Tuning a minibinder against a Clostridium protein related to general stress protein 26

Target sequence: MIDEKFLIESNELVESSKIVMVGTNGENGYPNIKAMMRLKHDGLKKFWLSTNTSTRMVERLKKNNKICLYFVDDNKFAGLMLVGTIEILHDRASKEMLWTDGCEIYYPLGIDDPDYTALCFTAEWGNYYRHLKNITFKIDEIYNY

Starting binder sequence: DDDDVSDDDLQRKLQAAILVVQASLSDQPDSAPPVSNEEFIALALGAFRIMFGSDILKKLLAQ

Backbone model:
């Protein structure tokens, strides 16, 4: 069931993609999708993002943290959807780990800026599409043998 | 290597940074203060630094 080639290609797509499309649960049951910076990842299992605490996204996540990430390469006609949950990280260690040169423009008070929110997405399953073929997979089956 | 980055690639990276800033601003509450052109440019250069690093940004600014 698990094709090693699709896993290699999915990881390459993630690694080359600094932008991820993030689908969240919007108002009145309508989805909200926006582009966000992908700051850090652990294979296909976990992805870290940041956002201003004041955004409407943070309120959406507090109500429902089940979300989707999507990566696309329209040159190769490839796409990766990851479905899972996102957690708001409150600890300073996580915020420090994600802090990099340039963040001060978004969070002028630094790591302790109350408008600095760190997020961790944990994937549960996904779908990889390339060359008019696709495969649906569960993350725990990839990383647990 | 920094020498492998083409001018076309720098422009694609800049476009990516601008997209992220536009997307973020669209998700701000109605009470958020408006963003000036100068602030937008700073945010875009900040996003570029975060996504691609300071060395690549220096190449962009040297154009």
């Amino acid at each position: 069931m698990i094709d090693e080639k699709f896993l290699i290609e999915s990881n390459e797509l993630v690694e080359s993609s600094k932008i991820v499309m993030v689908g969240t649960n919007g108002e009145n049951g309508y989805p909200n999708i926006k582009a966000m910076m992908r700051l850090k990842h652990d294979g296909l299992k976990k992805f870290w993002l940041s956002t201003n605490t004041s955004t409407r996204m943070v309120e959406r996540l507090k109500k429902n943290n089940k979300i989707c990430l999507y990566f696309v390469d329209d040159n190769k006609f490839a796409g990766l959807m990851l479905v899972g949950t996102i957690e708001i990280l409150h600890d300073r260690a996580s915020k420090e780990m994600l802090w990099t040169d340039g963040c001060e423009i978004y969070y002028p008070l630094g790591i302790d800026d109350p408008d600095y929110t760190a997020l961790c997405f944990t994937a549960e399953w996904g779908n990889y599409y390339r060359h008019l073929k696709n495969i649906t997979f569960k993350i725990d089956e990839i990383y647990n043998y | 290597d920094d020498d492998d980055v083409s001018d076309d690639d720098l422009q694609r990276k800049l476009q990516a940074a601008i997209l992220v800033v536009q997307a973020s601003l669209s998700d701000q509450p109605d009470s958020a203060p408006p963003v000036s052109n100068e602030e937008f440019i700073a945010l875009a250069l900040g996003a570029f630094r975060i996504m691609f690093g300071s060395d690549i940004l220096k190449k962009l600014l040297a154009q």

The target is a Clostridium protein of the pyridoxine phosphate oxidase family, related to general stress protein 26 of B. subtilis. Helix 1 of the 63-residue binder crosses the target's nonpolar I19, A35 and M37 and ends at a basic cluster of K34, R56 and R60. Helix 2 meets target K18, M37 and the stretch from T100 to Y106.

All structures and binding effects here come from computation, not from laboratory measurement. Each round makes one or more swaps in the parent sequence, the best design so far.

Problem 1. Does the P29T/L43Y variant gain or lose affinity for the target?

Solution. It is predicted to lose affinity. Loop residue P29 only grazes the target, whereas threonine forms a backbone hydrogen bond with target S54 and rests on T55. In helix 2, tyrosine keeps leucine's contacts with target I105 and Y106. However, binder S26 loses its hydrogen bond to target R56, and binder D27 its salt bridge to that arginine. These losses may outweigh the gains, though neither swap can be blamed alone.

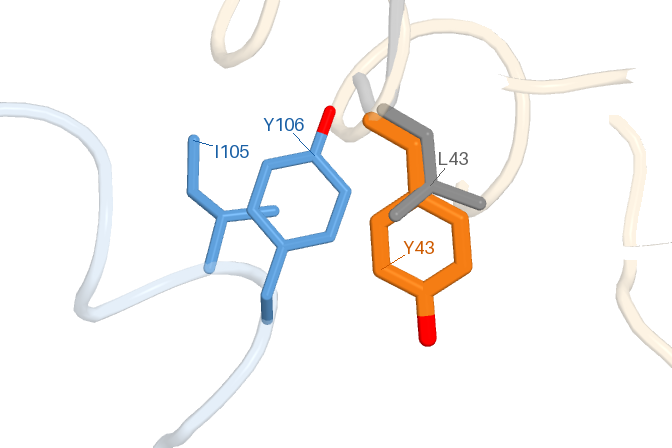
L43Y beside target I105 and Y106, with the old side chain gray, the new one orange and target residues blue. These views use one predicted model apiece and draw its polar contacts as dashes; some don't hold up in repeat predictions, and the text doesn't count them.

Problem 2. If we introduce L19F in helix 1, should we expect the binder to improve?

Solution. No, expect a decline. Leucine touches target A35, and phenylalanine also reaches target I19 and M21. Yet binder S26 and D27 again lose their hydrogen bond and salt bridge to target R56, so the wider nonpolar contact may come at a cost further along the helix.

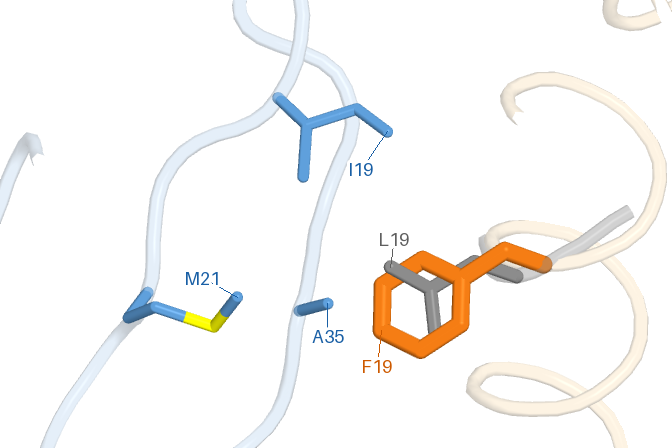
L19F with target I19, M21 and A35.

Problem 3. Does D27A, at the end of helix 1, improve recognition of the target?

Solution. No, predicted recognition worsens sharply, and the binder cannot be placed reliably. The aspartate forms salt bridges with target K34, R56 and R60 and hydrogen bonds to the backbone of R56 and M57. Alanine's methyl group offers neither charge nor hydrogen bonding, which probably removes an anchor.

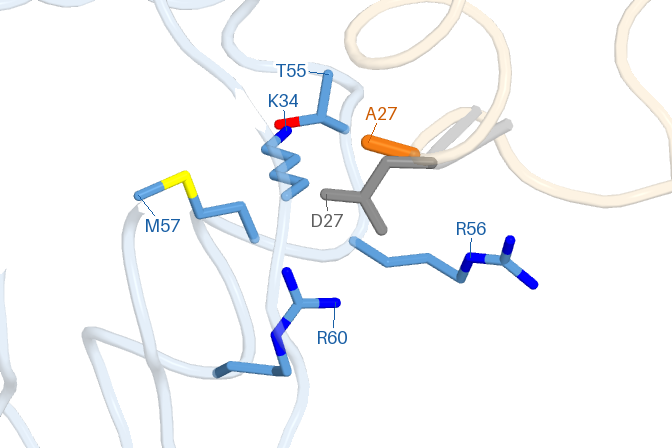
D27A laid onto the parent's pose, with target K34, T55, R56, M57 and R60.

Problem 4. Does M51F, in helix 2, raise or lower affinity?

Solution. It lowers predicted affinity greatly, leaving no trustworthy model of the complex. Methionine lies against target K18 and M37, and its flexible chain may fit a space that a rigid ring cannot.

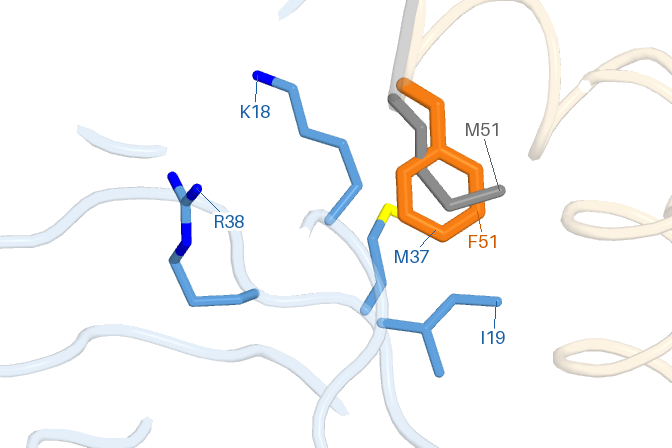
M51F with target K18, I19, M37 and R38.

Problem 5. Should we expect a better binder from D27Q/Q28E?

Solution. No, expect a weaker one. Glutamine at 27 merely brushes target K34, without the aspartate's salt bridges. The neighboring loop residue goes from faint contact to none that persists. Moving the negative charge one position along apparently fails to replace the original network.

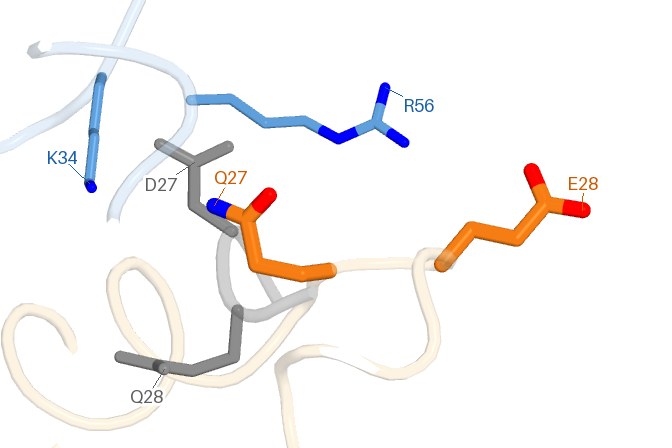
D27Q/Q28E with target K34 and R56, the old binder laid onto the new pose.

Problem 6. Does D27V/L43F confer improved recognition?

Solution. No, computed recognition is far worse, and no dependable binding mode emerges. Valine cannot pair with the target's basic cluster, while phenylalanine replaces a leucine that sits against target I105 and Y106. Given D27A, losing the aspartate could be explanation enough, but this round does not separate the swaps.

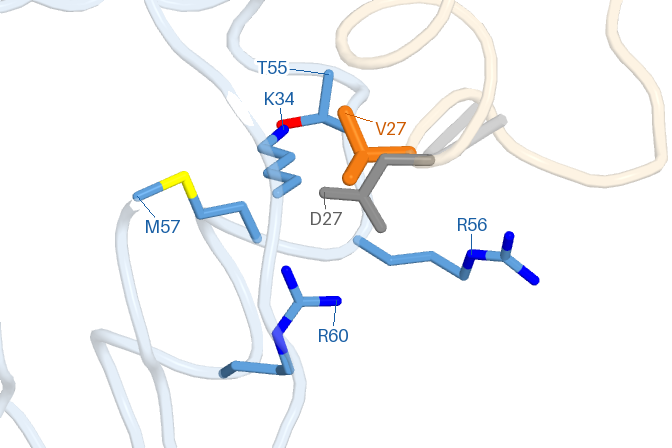
D27V laid onto the parent's pose, with target K34, T55, R56, M57 and R60.

Problem 7. Is affinity gained or lost with V20D/A23I in helix 1?

Solution. A large loss is predicted, with the binder's placement uncertain. In the parent sequence, V20 nestles against target I19 and M37, and A23 against target A35. Aspartate would bury a charge on a nonpolar surface, and isoleucine may crowd a close fit. Either could be responsible.

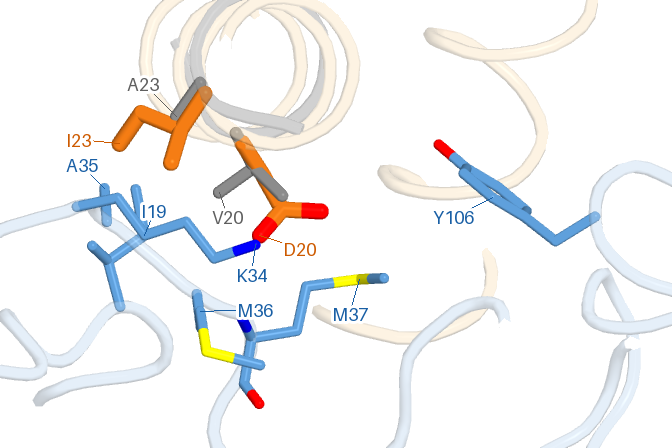
V20D/A23I laid onto the parent's pose, with target I19, K34, A35, M36, M37 and Y106.

Problem 8. If we put Q11R into helix 1, should the binder improve?

Solution. No, expect no meaningful change. Neither glutamine nor arginine holds a lasting contact with the target, so the new charge seems to have no partner. The swap is not kept.

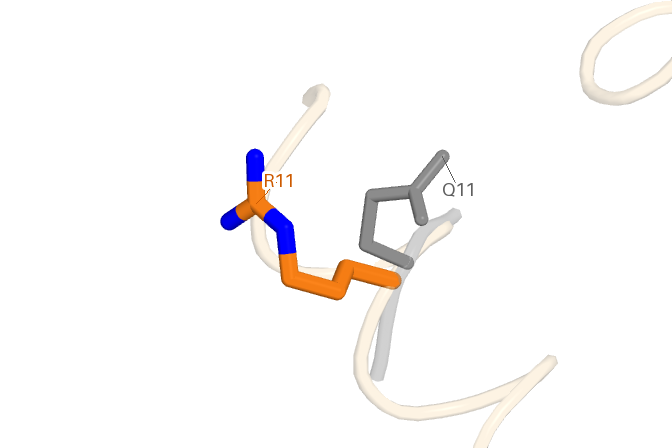
Q11R, with no target residue close enough to be drawn.

Problem 9. Does Q28Y/G46L help the binder recognize the target?

Solution. No, modelled recognition worsens. Both positions start with only slight contact. The loop tyrosine now leans on target T55 and bonds through its backbone to R56, while the helix 2 leucine meets target G102, I105 and Y106. Meanwhile, binder D27 loses its salt bridge to target R56, and binder L43 its backbone hydrogen bond to target Y106. The added bulk may displace useful interactions.

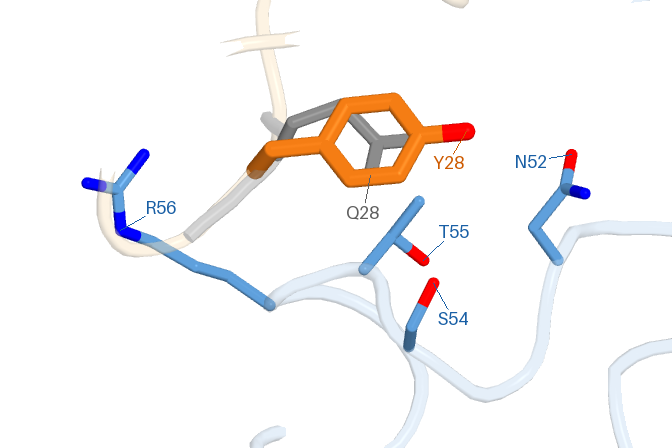
Q28Y with target N52, S54, T55 and R56.

Problem 10. Does the binder gain or lose affinity with F52V in helix 2?

Solution. It is predicted to lose a great deal, and no convincing bound arrangement remains. Phenylalanine lies along target K18, whose long hydrocarbon stem can support a ring. The short, branched valine may be unable to cover that surface, and it is also less suited to a helix.

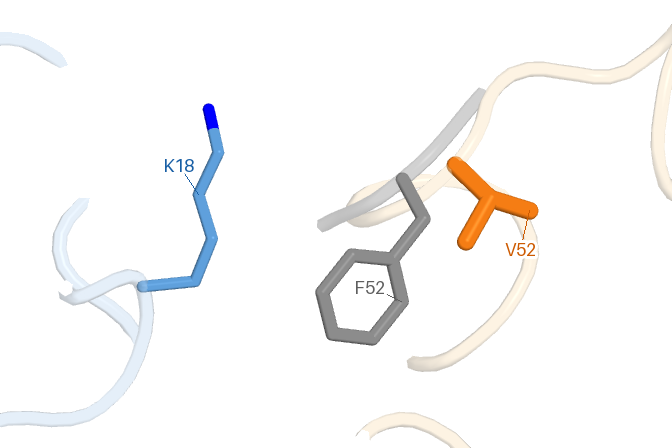
F52V beside target K18.

Problem 11. If we introduce L19W, should we expect an improvement?

Solution. No, expect about the same binding, so leucine stays. Like phenylalanine, tryptophan extends the contact from target A35 to I19 and M21, but here the bonds to target R56 survive. That may explain why it fares better than L19F, although neither ring turns extra contact into an advantage.

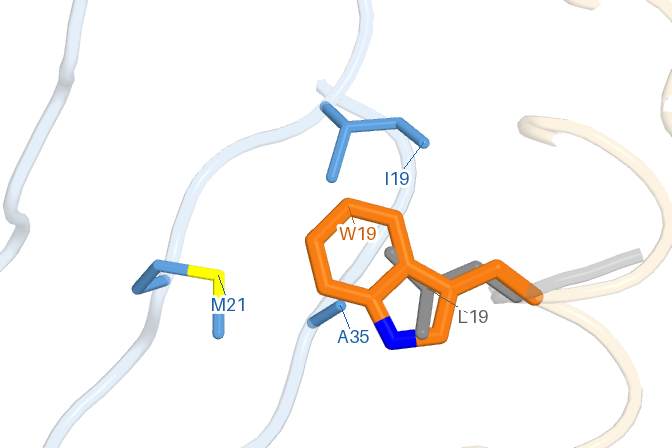
L19W with target I19, M21 and A35.

Problem 12. Does F52D confer better recognition of the target?

Solution. No, predicted recognition declines. An aspartate could in principle pair with target K18, but it makes no stable contact, and binder L43 also loses touch with target I105. Together with F52V, this suggests that a large nonpolar surface is what matters here.

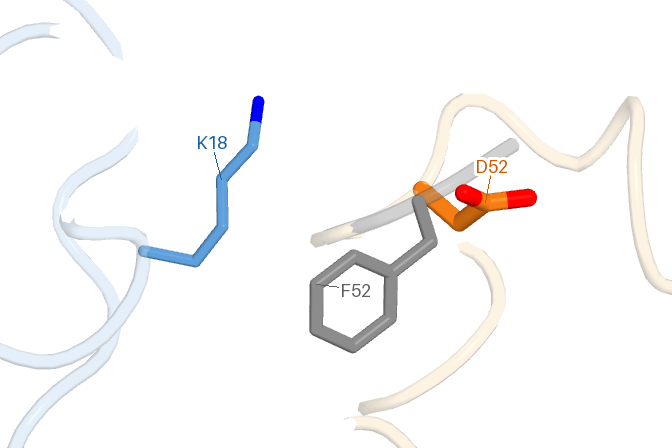
F52D beside target K18.

Problem 13. Does affinity rise or fall with Q28H/M51Q?

Solution. Computed affinity falls steeply, and the complex cannot be modelled with confidence. Binder Q28 only skims the target, whereas M51 fits against target K18 and M37. A polar amide in place of methionine is therefore the likelier cause, though the histidine cannot be excluded.

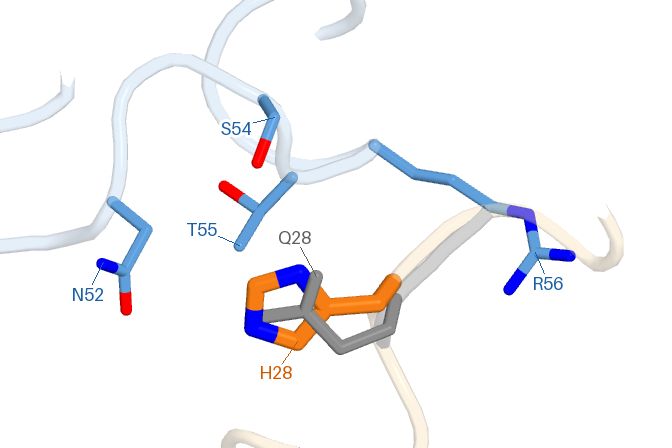
Q28H with target N52, S54, T55 and R56.

Problem 14. Should we expect A23S, in helix 1, to improve the binder?

Solution. Yes, improvement is expected. Serine keeps alanine's close contact with target A35 and adds a hydrogen bond to that residue's backbone. Its hydroxyl seems small enough to reach a polar partner without crowding the interface. A23S joins the parent sequence.

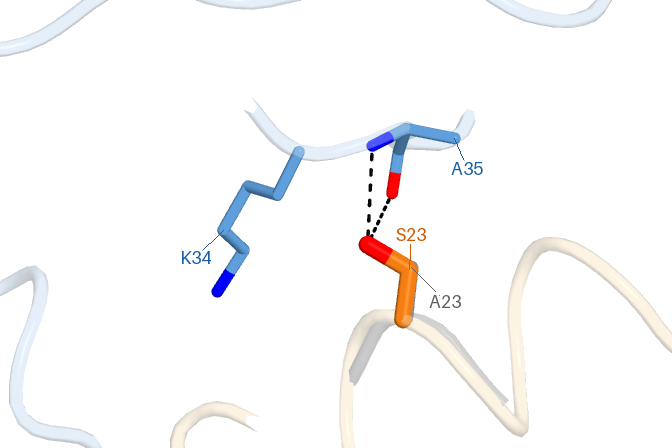
A23S with target K34 and A35.

Problem 15. Does S24H, at the next position in helix 1, improve recognition?

Solution. Yes, predicted recognition improves. Serine hardly reaches target N52, while histidine both rests against it and hydrogen bonds to it. The longer polar side chain probably spans a gap that serine leaves open. S24H is carried forward with A23S.

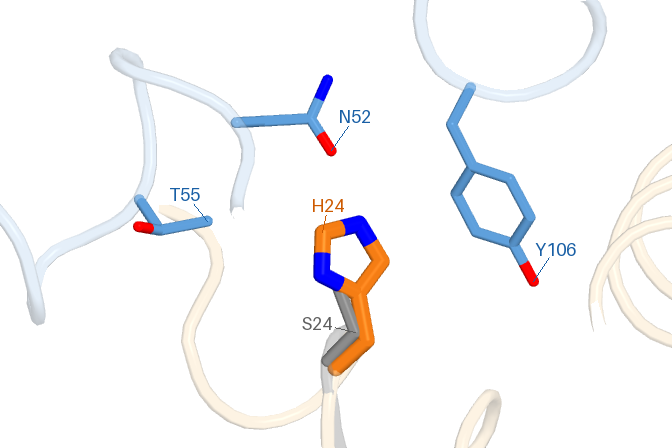
S24H with target N52, T55 and Y106.

Problem 16. Does adding Q28D in the loop gain or lose affinity?

Solution. The prediction is a large loss. Glutamine has only glancing contacts, while aspartate touches target R56 and hydrogen bonds to its backbone. However, binder D27 loses its own backbone bond to R56, and binder H24 no longer rests against target N52. The new interaction may pull its neighbors out of more valuable ones.

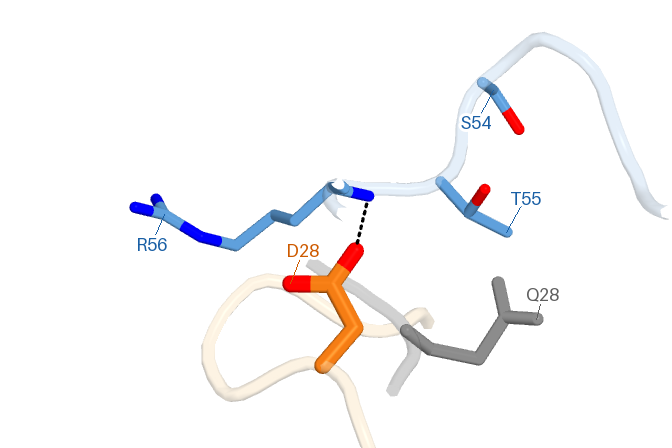
Q28D with target S54, T55 and R56.

Problem 17. If we introduce I41E/R49Q in helix 2, should the binder improve?

Solution. Yes, expect an improvement, though the contacts do not explain it. Position 41 has no persistent target contact before or after. Glutamine at 49 stays against target D101 and G102 but gives up arginine's salt bridges to D101 and E104, and binder S54 loses its hydrogen bond to target D101. Both swaps enter the parent sequence, and neither can be credited alone.

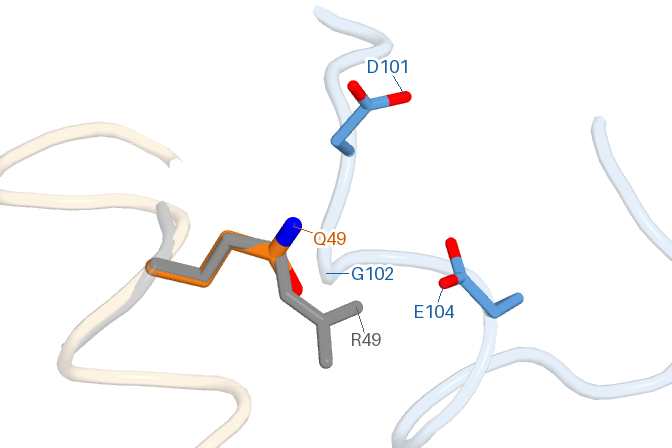
R49Q with target D101, G102 and E104.

Problem 18. Does S54T, in the binder's helix 3, confer improved recognition?

Solution. No, predicted recognition is essentially unaffected. Serine and threonine both just graze target D101, so the extra methyl group appears to add nothing at this edge of the interface. Serine stays.

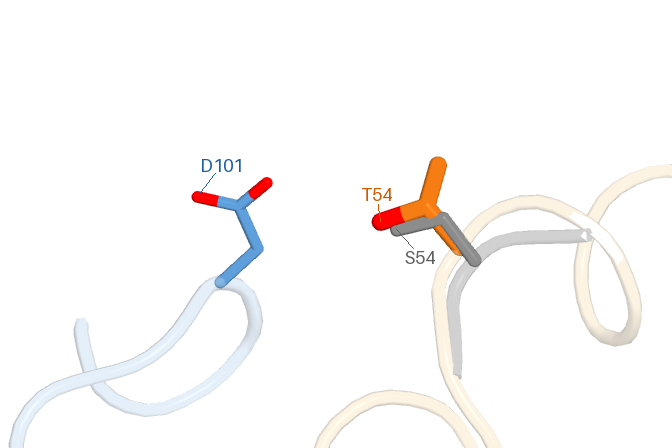
S54T beside target D101.

The best design overall is A23S/S24H/I41E/R49Q, which has a confidently modelled interface and is predicted to bind far better than the starting design.

Final binder sequence: DDDDVSDDDLQRKLQAAILVVQSHLSDQPDSAPPVSNEEFEALALGAFQIMFGSDILKKLLAQ

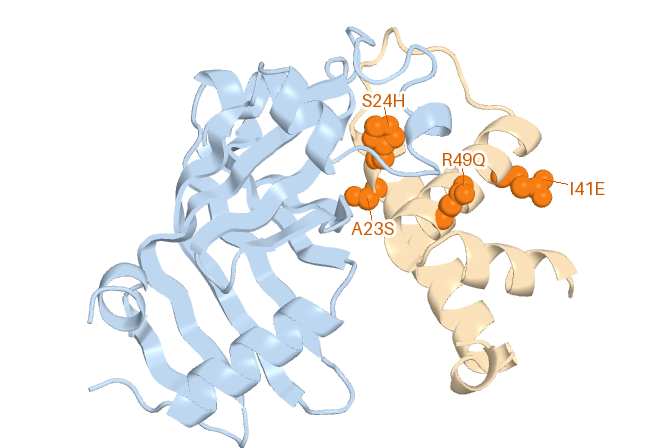
The whole final complex, with the target pale blue, the binder pale orange and the side chains that differ from the start as orange spheres.

Against this target, the predictions favor an aspartate at binder position 27, which in the final model pairs with target K34 and R60 and bonds to the backbone of R56 and M57. Binder Q28 and D30 support it by engaging target R56. Nearby, the predictions favor a small hydroxyl side chain at 23 for the backbone of target A35, and a longer polar one, histidine, at 24 for target N52.

The modelled nonpolar contact comes from binder A16, L19 and V20 on the target's I19, A35 and M37 patch, binder L43 and I50 around target Y106, and binder M51 and F52 at target K18. Flexible methionine is preferred at 51 and an aromatic ring at 52. Salt bridges from position 49 appear dispensable, at least alongside I41E.

The predictions argue against replacing binder D27, M51 or F52, or placing an aspartate at 28. Less certainly, since the swaps come paired, they discourage charge at 20 and bulk at 23 or 46. Larger rings at 19 bring no benefit, and new contacts are favored chiefly when they leave the existing network around target R56 intact.